# Designing an antibody Fv against a Methanoplanus cofactor biosynthesis protein

The target is the dinitrogenase iron-molybdenum cofactor biosynthesis protein from Methanoplanus.

Target sequence: MKVAVTSKGEDKDSVFEGRFGRTPYFLIFDTESDECKAVKNPYSEEASGVGPRAAQLLVDNSINKVITGNVGGNAASALQMAGIEVVLDRDGGSAGEVYNRNKA

Starting Fv, with VH and VL each numbered sequentially: VH: QVQLVQSGAEVKKPGSSVKVSCKASGGTFNPGLLSWVRQAPGQGLEWMGWINPNTGKSNYAQKFQGRVIITADESSNTAYMELNSLKSEDTAVYYCAKRQPPDDGIILDSGGEETEIWGQGTMVTVSS VL: DIVLTQTPLSLPVSLGDQASISCRSSQSPSDDDGFSDYHWYLQKPGQSPKLLIYKTSNRASGVPDRFSGSGSGTDFTLKISRVEAEDLGVYFCSQYVFLLGTTFGAGTKLELK

Predicted complex (target, then binder):
């Protein structure tokens, strides 16, 4: 199972990013190995459509669950249609900490 | 290197159903969406729906909502499209298609280049 | 509902000619460029469609550089700088609205005069 965490940087010690579509990075964790891979979000600076484009990026990376702080309506609808679970984390911290408390 | 191989042609009566298979050979369906597209004789292309094989979720064109069921079986690397309550207007070639990453042998540095693979098509004829 | 209008529907050419095919989306430009990708396909007789151009202007793997795509808003163009015999067939534009679905144009038949 693959879990994405929105992150300000490219490693698990980076600060969690609360924004979904504008996140600079998605950190992708494999729940079987807990290994982490960074994927840069090329759409984070687009004028519009950032949420749906980010959702498509997660579909294209075989993501099952995304952990983030906030998701706009269009992005939430896209993720639901694709079968990607959304978990909202209020506490933040490092991306690794956010992953560990929400990975179950 | 992934190829999509579809089941053979079918002849059906109005009111019956058809289930077309699409098997990935040389790899898996992941990542990305797999779509079904049909083409009536002498006509253009018509998108029917997609499936996310990773999650099993499907989305259908409004025209087919309630008549089409798209599924995938990851253990066999096979997707299916079932069309119910067939009419003569459903006579068409049915294709499966998906985006494919570039060939990773020599051409990893062509990373911005995408390809899309299509099955060979399945002729479904609906006649009384 | 989105409609893609291709022009012309039939394009007779001689080998070596330039060719240009247009595609227009009925979708409003004010709302949706950020939500859609636009593509071009070639279908030769008896074959499945093949992707030629993705995301407006990118050539798919193995597509010769005589093919180019351009456009913005709702207006898109496919150009062939010098038509070869293997280029004959029907060209389709498509619009993929992210995760919602795909619409195809009616097609343009590129054929010899």
């Amino acid at each position: 199972m693959k879990v994405a965490v929105t992150s300000k940087g490219e490693d698990k010690d980076s600060v969690f990013e609360g924004r979904f579509g504008r996140t600079p990075y998605f950190l992708i964790f494999d729940t079987e190995s807990d290994e982490c891979k960074a994927v840069k979000n090329p759409y984070s600076e687009e004028a519009s459509g950032v949420g749906p484009r980010a959702a498509q990026l997660l579909v294209d990376n075989s993501i099952n669950k995304v952990i983030t702080g906030n998701v706009g309506g269009n992005a939430a609808s896209a993720l639901q249609m694709a079968g990607i679970e959304v978990v909202l984390d209020r506490d933040g911290g490092s991306a690794g900490e956010v992953y560990n408390r929400n990975k179950a | 290197q992934v190829q999509l191989v579809q089941s053979g042609a079918e002849v059906k009566k109005p009111g019956s159903s058809v289930k077309v298979s699409c098997k990935a050979s040389g790899g898996t369906f992941n990542p990305g969406l797999l779509s079904w597209v049909r083409q009536a004789p002498g006509q253009g292309l018509e998108w029917m729906g997609w499936i996310n094989p990773n999650t099993g979720k499907s989305n259908y064109a409004q025209k087919f909502q309630g008549r089409v069921i798209i599924t995938a079986d990851e253990s066999s690397n096979t997707a299916y499209m079932e069309l119910n309550s067939l009419k003569s207007e459903d006579t068409a070639v049915y294709y499966c298609a998906k985006r494919q990453p570039p060939d990773d042998g020599i051409i990893l540095d062509s990373g911005g280049e995408e390809t899309e693979i299509w099955g060979q098509g399945t002729m479904v004829t609906v006649s009384s | 509902d989105i409609v893609l209008t291709q022009t012309p529907l039939s394009l007779p050419v001689s080998l070596g000619d330039q060719a240009s095919i247009s595609c227009r989306s009925s979708q409003s430009p004010s709302d949706d460029d950020g939500f859609s990708d636009y593509h071009w396909y070639l279908q030769k007789p008896g074959q499945s469609p093949k992707l030629l151009i993705y995301k407006t202007s990118n050539r798919a793997s193995g597509v010769p550089d005589r093919f180019s795509g351009s456009g913005s808003g709702t207006d898109f163009t496919l150009k062939i700088s010098r038509v070869e015999a293997e280029d004959l067939g029907v060209y389709f534009c498509s619009q993929y609205v992210f995760l919602l679905g795909t619409t195809f144009g009616a097609g343009t038949k590129l054929e010899l005069k």

All structures and binding outcomes here are computed predictions, not measurements.

## Trial 1

The predicted outcome of changing VH asparagine 54 to threonine and VH threonine 55 to histidine is weaker binding. VH Asn54 hydrogen-bonds to the backbone of target Ser62, whereas the shorter threonine only grazes that residue. VH His55 trades a hydrogen bond to the backbone of target Ala82 for bonds to those of Ile63 and Gly83. These apparently fail to compensate, although either change could be responsible. The starting design remains the current lead.

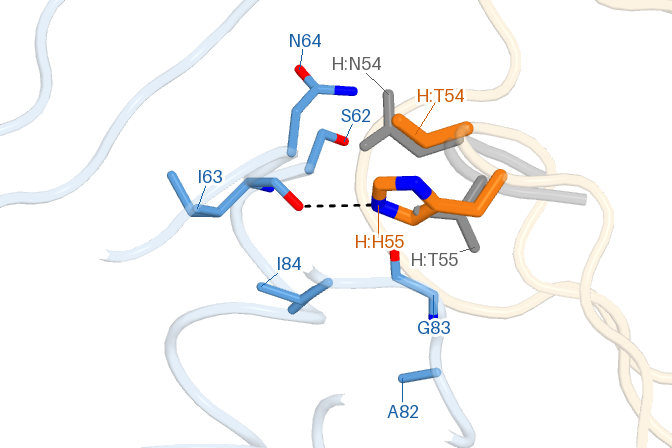
VH asparagine 54 to threonine and threonine 55 to histidine near target Ser62, Ile63, Ala82 and Gly83, with old side chains gray, new ones orange and target residues blue. Dashes in these pictures mark polar contacts in a single prediction; a bond that most other predictions lack is treated as absent in the text.

## Trial 2

Checked in silico, VH isoleucine 107 to valine with VH glycine 111 to tyrosine looks like an upgrade. Neither CDR-H3 position has a steady contact beforehand, and afterward only VH Val107 brushes the target, at Ala38. Elsewhere, VH Trp50 takes over from VL Leu100 against target Met81, and VL Phe35 gains target Gln56. Direct contacts do not explain the gain, which may come from an altered loop shape. Both changes enter the current lead.

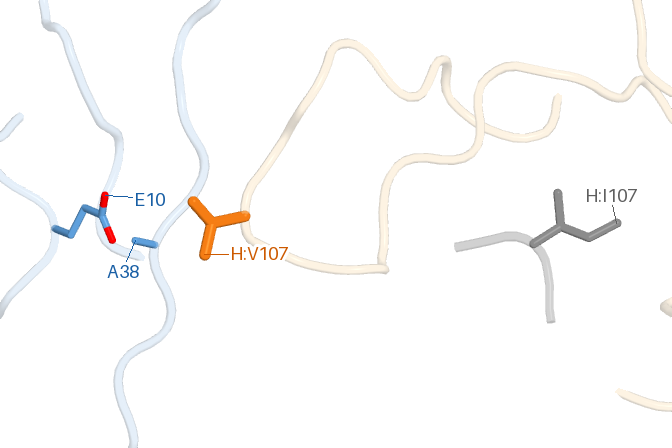
VH isoleucine 107 to valine near target Glu10 and Ala38, with the old binder laid onto the new pose.

## Trial 3

With VH lysine 57 changed to valine and VH glycine 112 to tyrosine, predicted binding is worse. Valine rests against target Ala82 and Gly83 as lysine does, and VH position 112 has no lasting contact in either form. The contacts leave the loss unexplained, and the current lead stands.

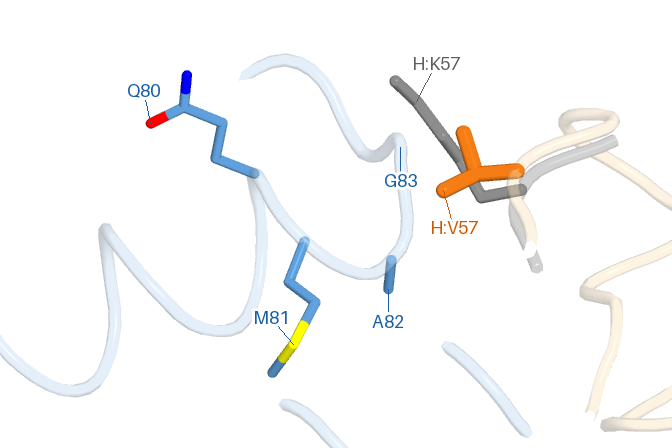
VH lysine 57 to valine beside target Gln80, Met81, Ala82 and Gly83.

## Trial 4

The outcome of VH lysine 57 to leucine alone is a large loss of predicted binding. Target Ala82 and Gly83 are again the partners, so the contacts offer no explanation. One possibility is that a branched, hydrophobic side chain fits this helix end poorly, whereas lysine can bend and turn its charge toward water. That would also fit the valine result. Leucine is not kept.

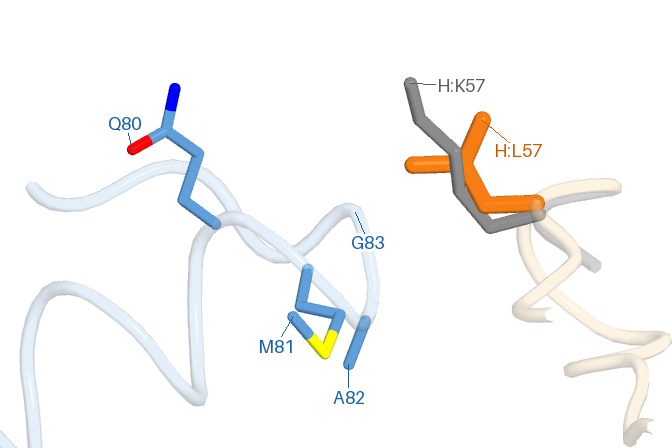
VH lysine 57 to leucine beside target Gln80, Met81, Ala82 and Gly83.

## Trial 5

In silico, VH proline 102 to histidine with VH isoleucine 106 to valine looks like a wash. Neither CDR-H3 position holds a steady contact with the target before or after, which plausibly explains the indifference. The current lead is unchanged.

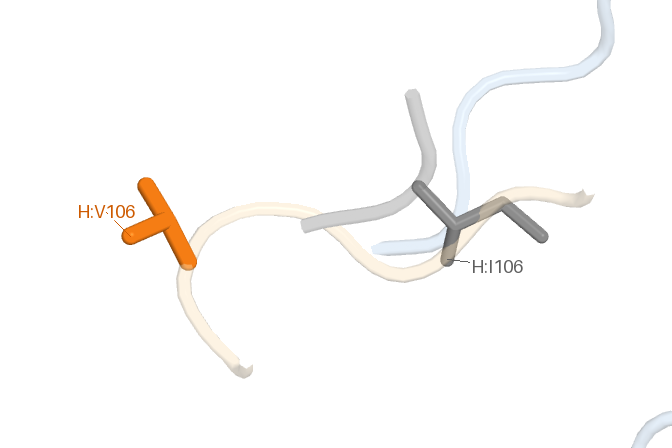
VH isoleucine 106 to valine, with the old binder laid onto the new pose and no target residue near enough to draw.

## Trial 6

With VH proline 101 changed to glutamine and VL lysine 55 to arginine, modelled binding is worse. VH position 101 skims target Asp60 either way. VL Lys55 hydrogen-bonds to target Tyr43 while lying near the like charge of target Arg53, and arginine does neither. The lost bond may outweigh any relief from repulsion, or removing proline may loosen CDR-H3. Both changes are dropped.

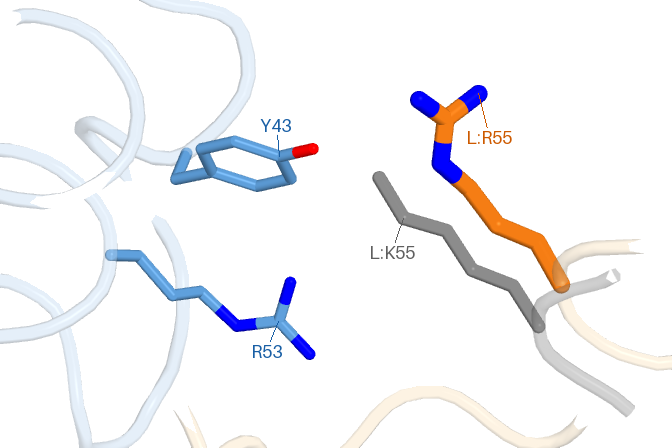
VL lysine 55 to arginine near target Tyr43 and Arg53.

## Trial 7

The predicted outcome of VH threonine 55 to aspartate with VL leucine 99 to phenylalanine is a large loss of binding. The phenylalanine extends leucine's contact with target Ala78 to Val59, Met81 and Ala82. However, VH positions 55 and 54 lose their hydrogen bonds to the backbones of target Ala82 and Ser62, respectively. Charged aspartate cannot donate a hydrogen bond as threonine does, and the larger ring may displace its neighbours. Neither change is kept.

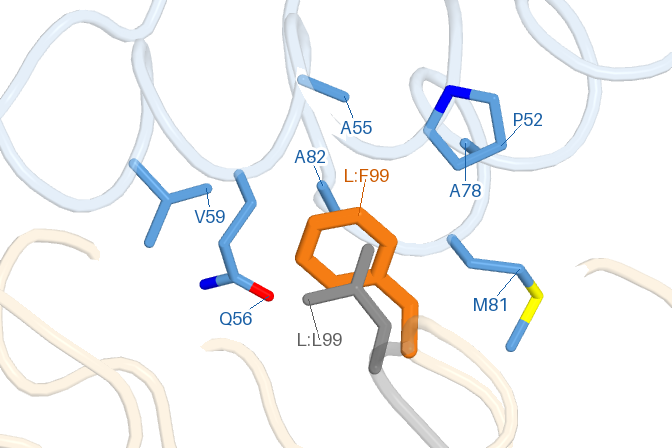
VL leucine 99 to phenylalanine among target Val59, Ala78, Met81 and Ala82.

## Trial 8

Checked computationally, VH proline 31 to asparagine looks like an upgrade. Proline lies against target Asp60, Asn61 and Ser62, while asparagine touches this region only lightly. Next door, however, the backbone of VH Asn30 gains a hydrogen bond to target Ser62. Removing the rigid ring probably lets CDR-H1 settle into a better position, so a change can help through its neighbour. VH Asn31 joins the current lead.

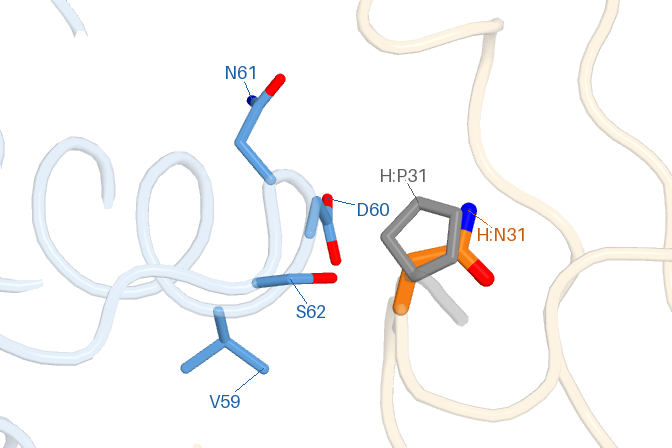
VH proline 31 to asparagine beside target Val59, Asp60, Asn61 and Ser62.

## Trial 9

With VH valine 107 changed to tyrosine and VL phenylalanine 35 to leucine, predicted binding is essentially unaffected. VH position 107 stays at the fringe, by target Val39 and Lys40. VL Leu35 gives up the ring's packing against target Pro52, Arg53 and Gln56, but VL Phe98 shifts toward target Arg53 and VL Leu100 regains target Met81. These exchanges may cancel, and the current lead stays.

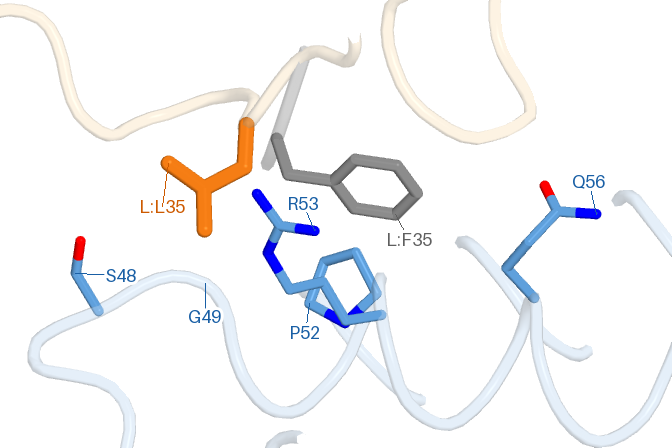
VL phenylalanine 35 to leucine near target Gly49, Pro52, Arg53 and Gln56.

## Trial 10

The outcome of VH asparagine 54 to glycine with VH arginine 99 to alanine is a steep fall in computed binding. Glycine loses the hydrogen bond and packing with target Ser62, though its backbone bonds to target Asn64. Alanine removes the salt bridge from VH Arg99 to target Asp60. Both losses are plausible causes, and their shares cannot be separated. The current lead keeps both original residues.

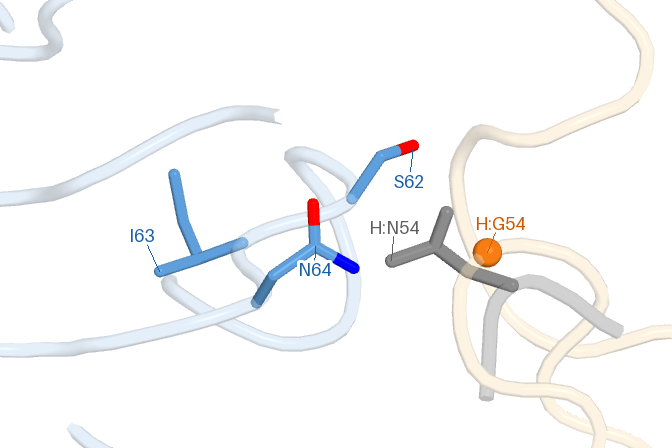
VH asparagine 54 to glycine beside target Ser62, Ile63 and Asn64.

## Trial 11

In silico, VH lysine 57 to alanine with VL phenylalanine 98 to valine looks like an improvement. VH Ala57 keeps target Ala82 but releases Met81 and Gly83. VL Val98 keeps target Pro52 and adds Arg53, giving up Ala55, Gln56 and Ala78. Its neighbour VL Leu99 now packs against target Ala55 and Gln56. Smaller side chains may let the surfaces fit more comfortably, though neither change can be credited alone. Both enter the current lead.

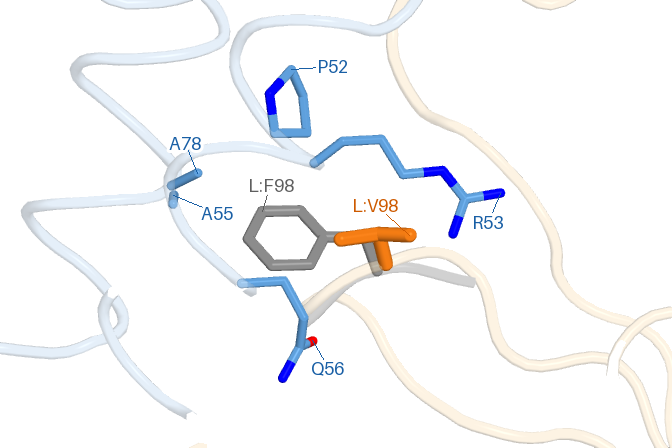
VL phenylalanine 98 to valine among target Pro52, Arg53, Ala55, Gln56 and Ala78.

## Trial 12

With VL phenylalanine 35 changed to asparagine, predicted binding is about the same. Packing shifts from target Ser48 and Gly49 to Gly49 and Pro52, while the backbone of VL Asp33 gains hydrogen bonds to target Ser48 and Gly49. Polar contacts seem able to stand in for the ring along this loop. The change is not carried forward.

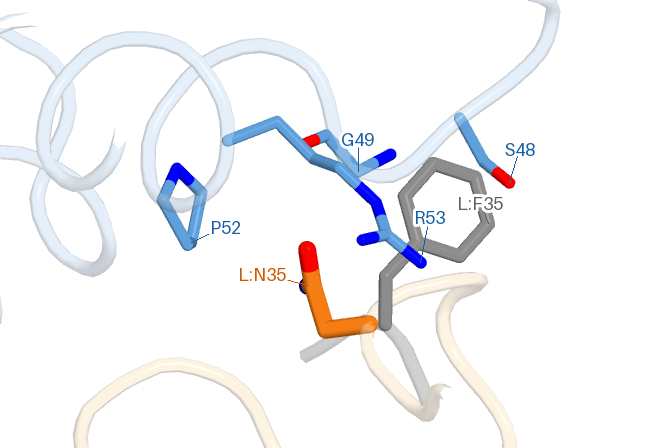
VL phenylalanine 35 to asparagine near target Ser48, Gly49, Pro52 and Arg53.

## Trial 13

The outcome of VH threonine 115 to phenylalanine with VL phenylalanine 35 to tyrosine is no real change in predicted binding. VH position 115 has no steady contact either way. VL Tyr35 sits against target Gly49 and Pro52 and hydrogen-bonds to Asn74, and CDR-H3 gains bonds to target Tyr43. Perhaps offsetting this, VH Gly32 loses its backbone bond with target Val59, and VL Leu99 leaves target Ala55 and Gln56. The current lead is retained.

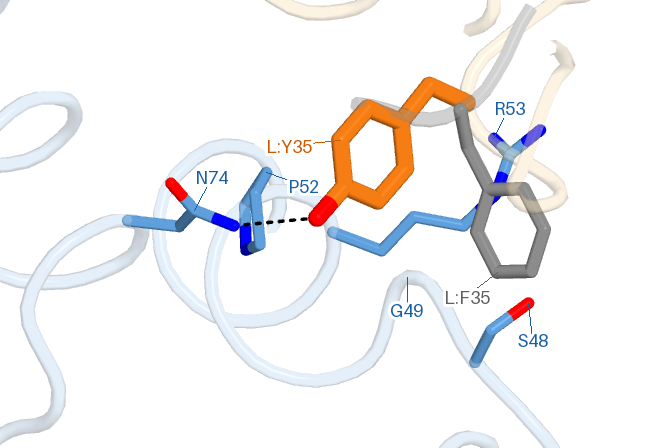
VL phenylalanine 35 to tyrosine near target Gly49, Pro52 and Asn74.

## Trial 14

Checked in silico, VH asparagine 52 to leucine with VL lysine 55 to aspartate looks like a major downgrade. Leucine packs against target Val59 and Ala82 but cannot reproduce asparagine's hydrogen bond to the Ala82 backbone. VL Asp55 removes a like charge near target Arg53 without forming a salt bridge. Leaving the target backbone without its polar partner is a plausible cost, though the VL change may contribute. Both are dropped.

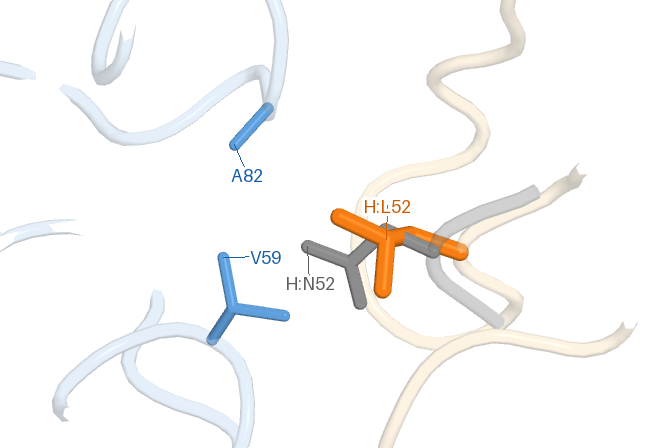
VH asparagine 52 to leucine beside target Val59 and Ala82.

## Trial 15

With VH alanine 57 changed to serine, modelled binding is essentially unaffected. Serine still rests on target Ala82 and adds a hydrogen bond to the backbone of target Met81. That bond may merely repay the cost of taking the hydroxyl out of water. The current lead keeps alanine.

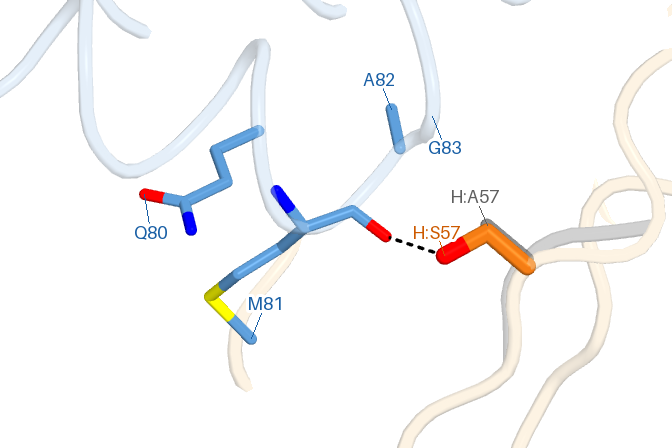
VH alanine 57 to serine beside target Gln80, Met81, Ala82 and Gly83.

## The resulting design

The best design comes from trial 11 and is predicted to bind far better than the start, with a confidently modelled interface. In VH it carries proline 31 to asparagine, lysine 57 to alanine, isoleucine 107 to valine and glycine 111 to tyrosine. In VL it carries phenylalanine 98 to valine.

Final sequence: VH: QVQLVQSGAEVKKPGSSVKVSCKASGGTFNNGLLSWVRQAPGQGLEWMGWINPNTGASNYAQKFQGRVIITADESSNTAYMELNSLKSEDTAVYYCAKRQPPDDGIVLDSYGEETEIWGQGTMVTVSS VL: DIVLTQTPLSLPVSLGDQASISCRSSQSPSDDDGFSDYHWYLQKPGQSPKLLIYKTSNRASGVPDRFSGSGSGTDFTLKISRVEAEDLGVYFCSQYVVLLGTTFGAGTKLELK

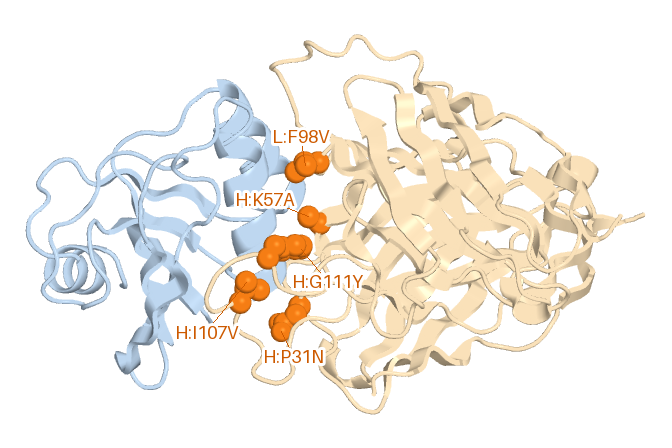
The whole final complex, with the target pale blue, the binder pale orange and side chains that differ from the start as orange spheres.

## What this target wants from a binder

The predictions favor compact hydrogen-bond donors facing the target backbone near its helix ends: VH Asn52 and Thr55 at target Ala82, and VH Asn54 at target Ser62. Every design replacing one fares worse, though always with a second change present. They also favor asparagine over proline at VH position 31, with the flanking backbone bonding to target Ser62 and Val59.

The favored design pairs opposite charges, VH Arg99 with target Asp60 and VL Asp37 with target Arg53. Aliphatic side chains cover the helices: VH Leu33 on target Val59, VL Val98 on target Pro52, VL Leu99 on target Ala55 and Ala78, and VL Leu100 on target Met81. VL Tyr96 hydrogen-bonds to target Gln56. None of these positions is tested alone.

At VH position 57, the predictions favor alanine or serine and argue against leucine and possibly valine. VL position 35 tolerates aromatic, aliphatic and polar residues. VL Lys55 is safer kept despite the nearby like charge, since both paired trials replacing it lose ground. Above all, the predictions caution against trading the CDR-H2 hydrogen bonds for extra hydrophobic contact.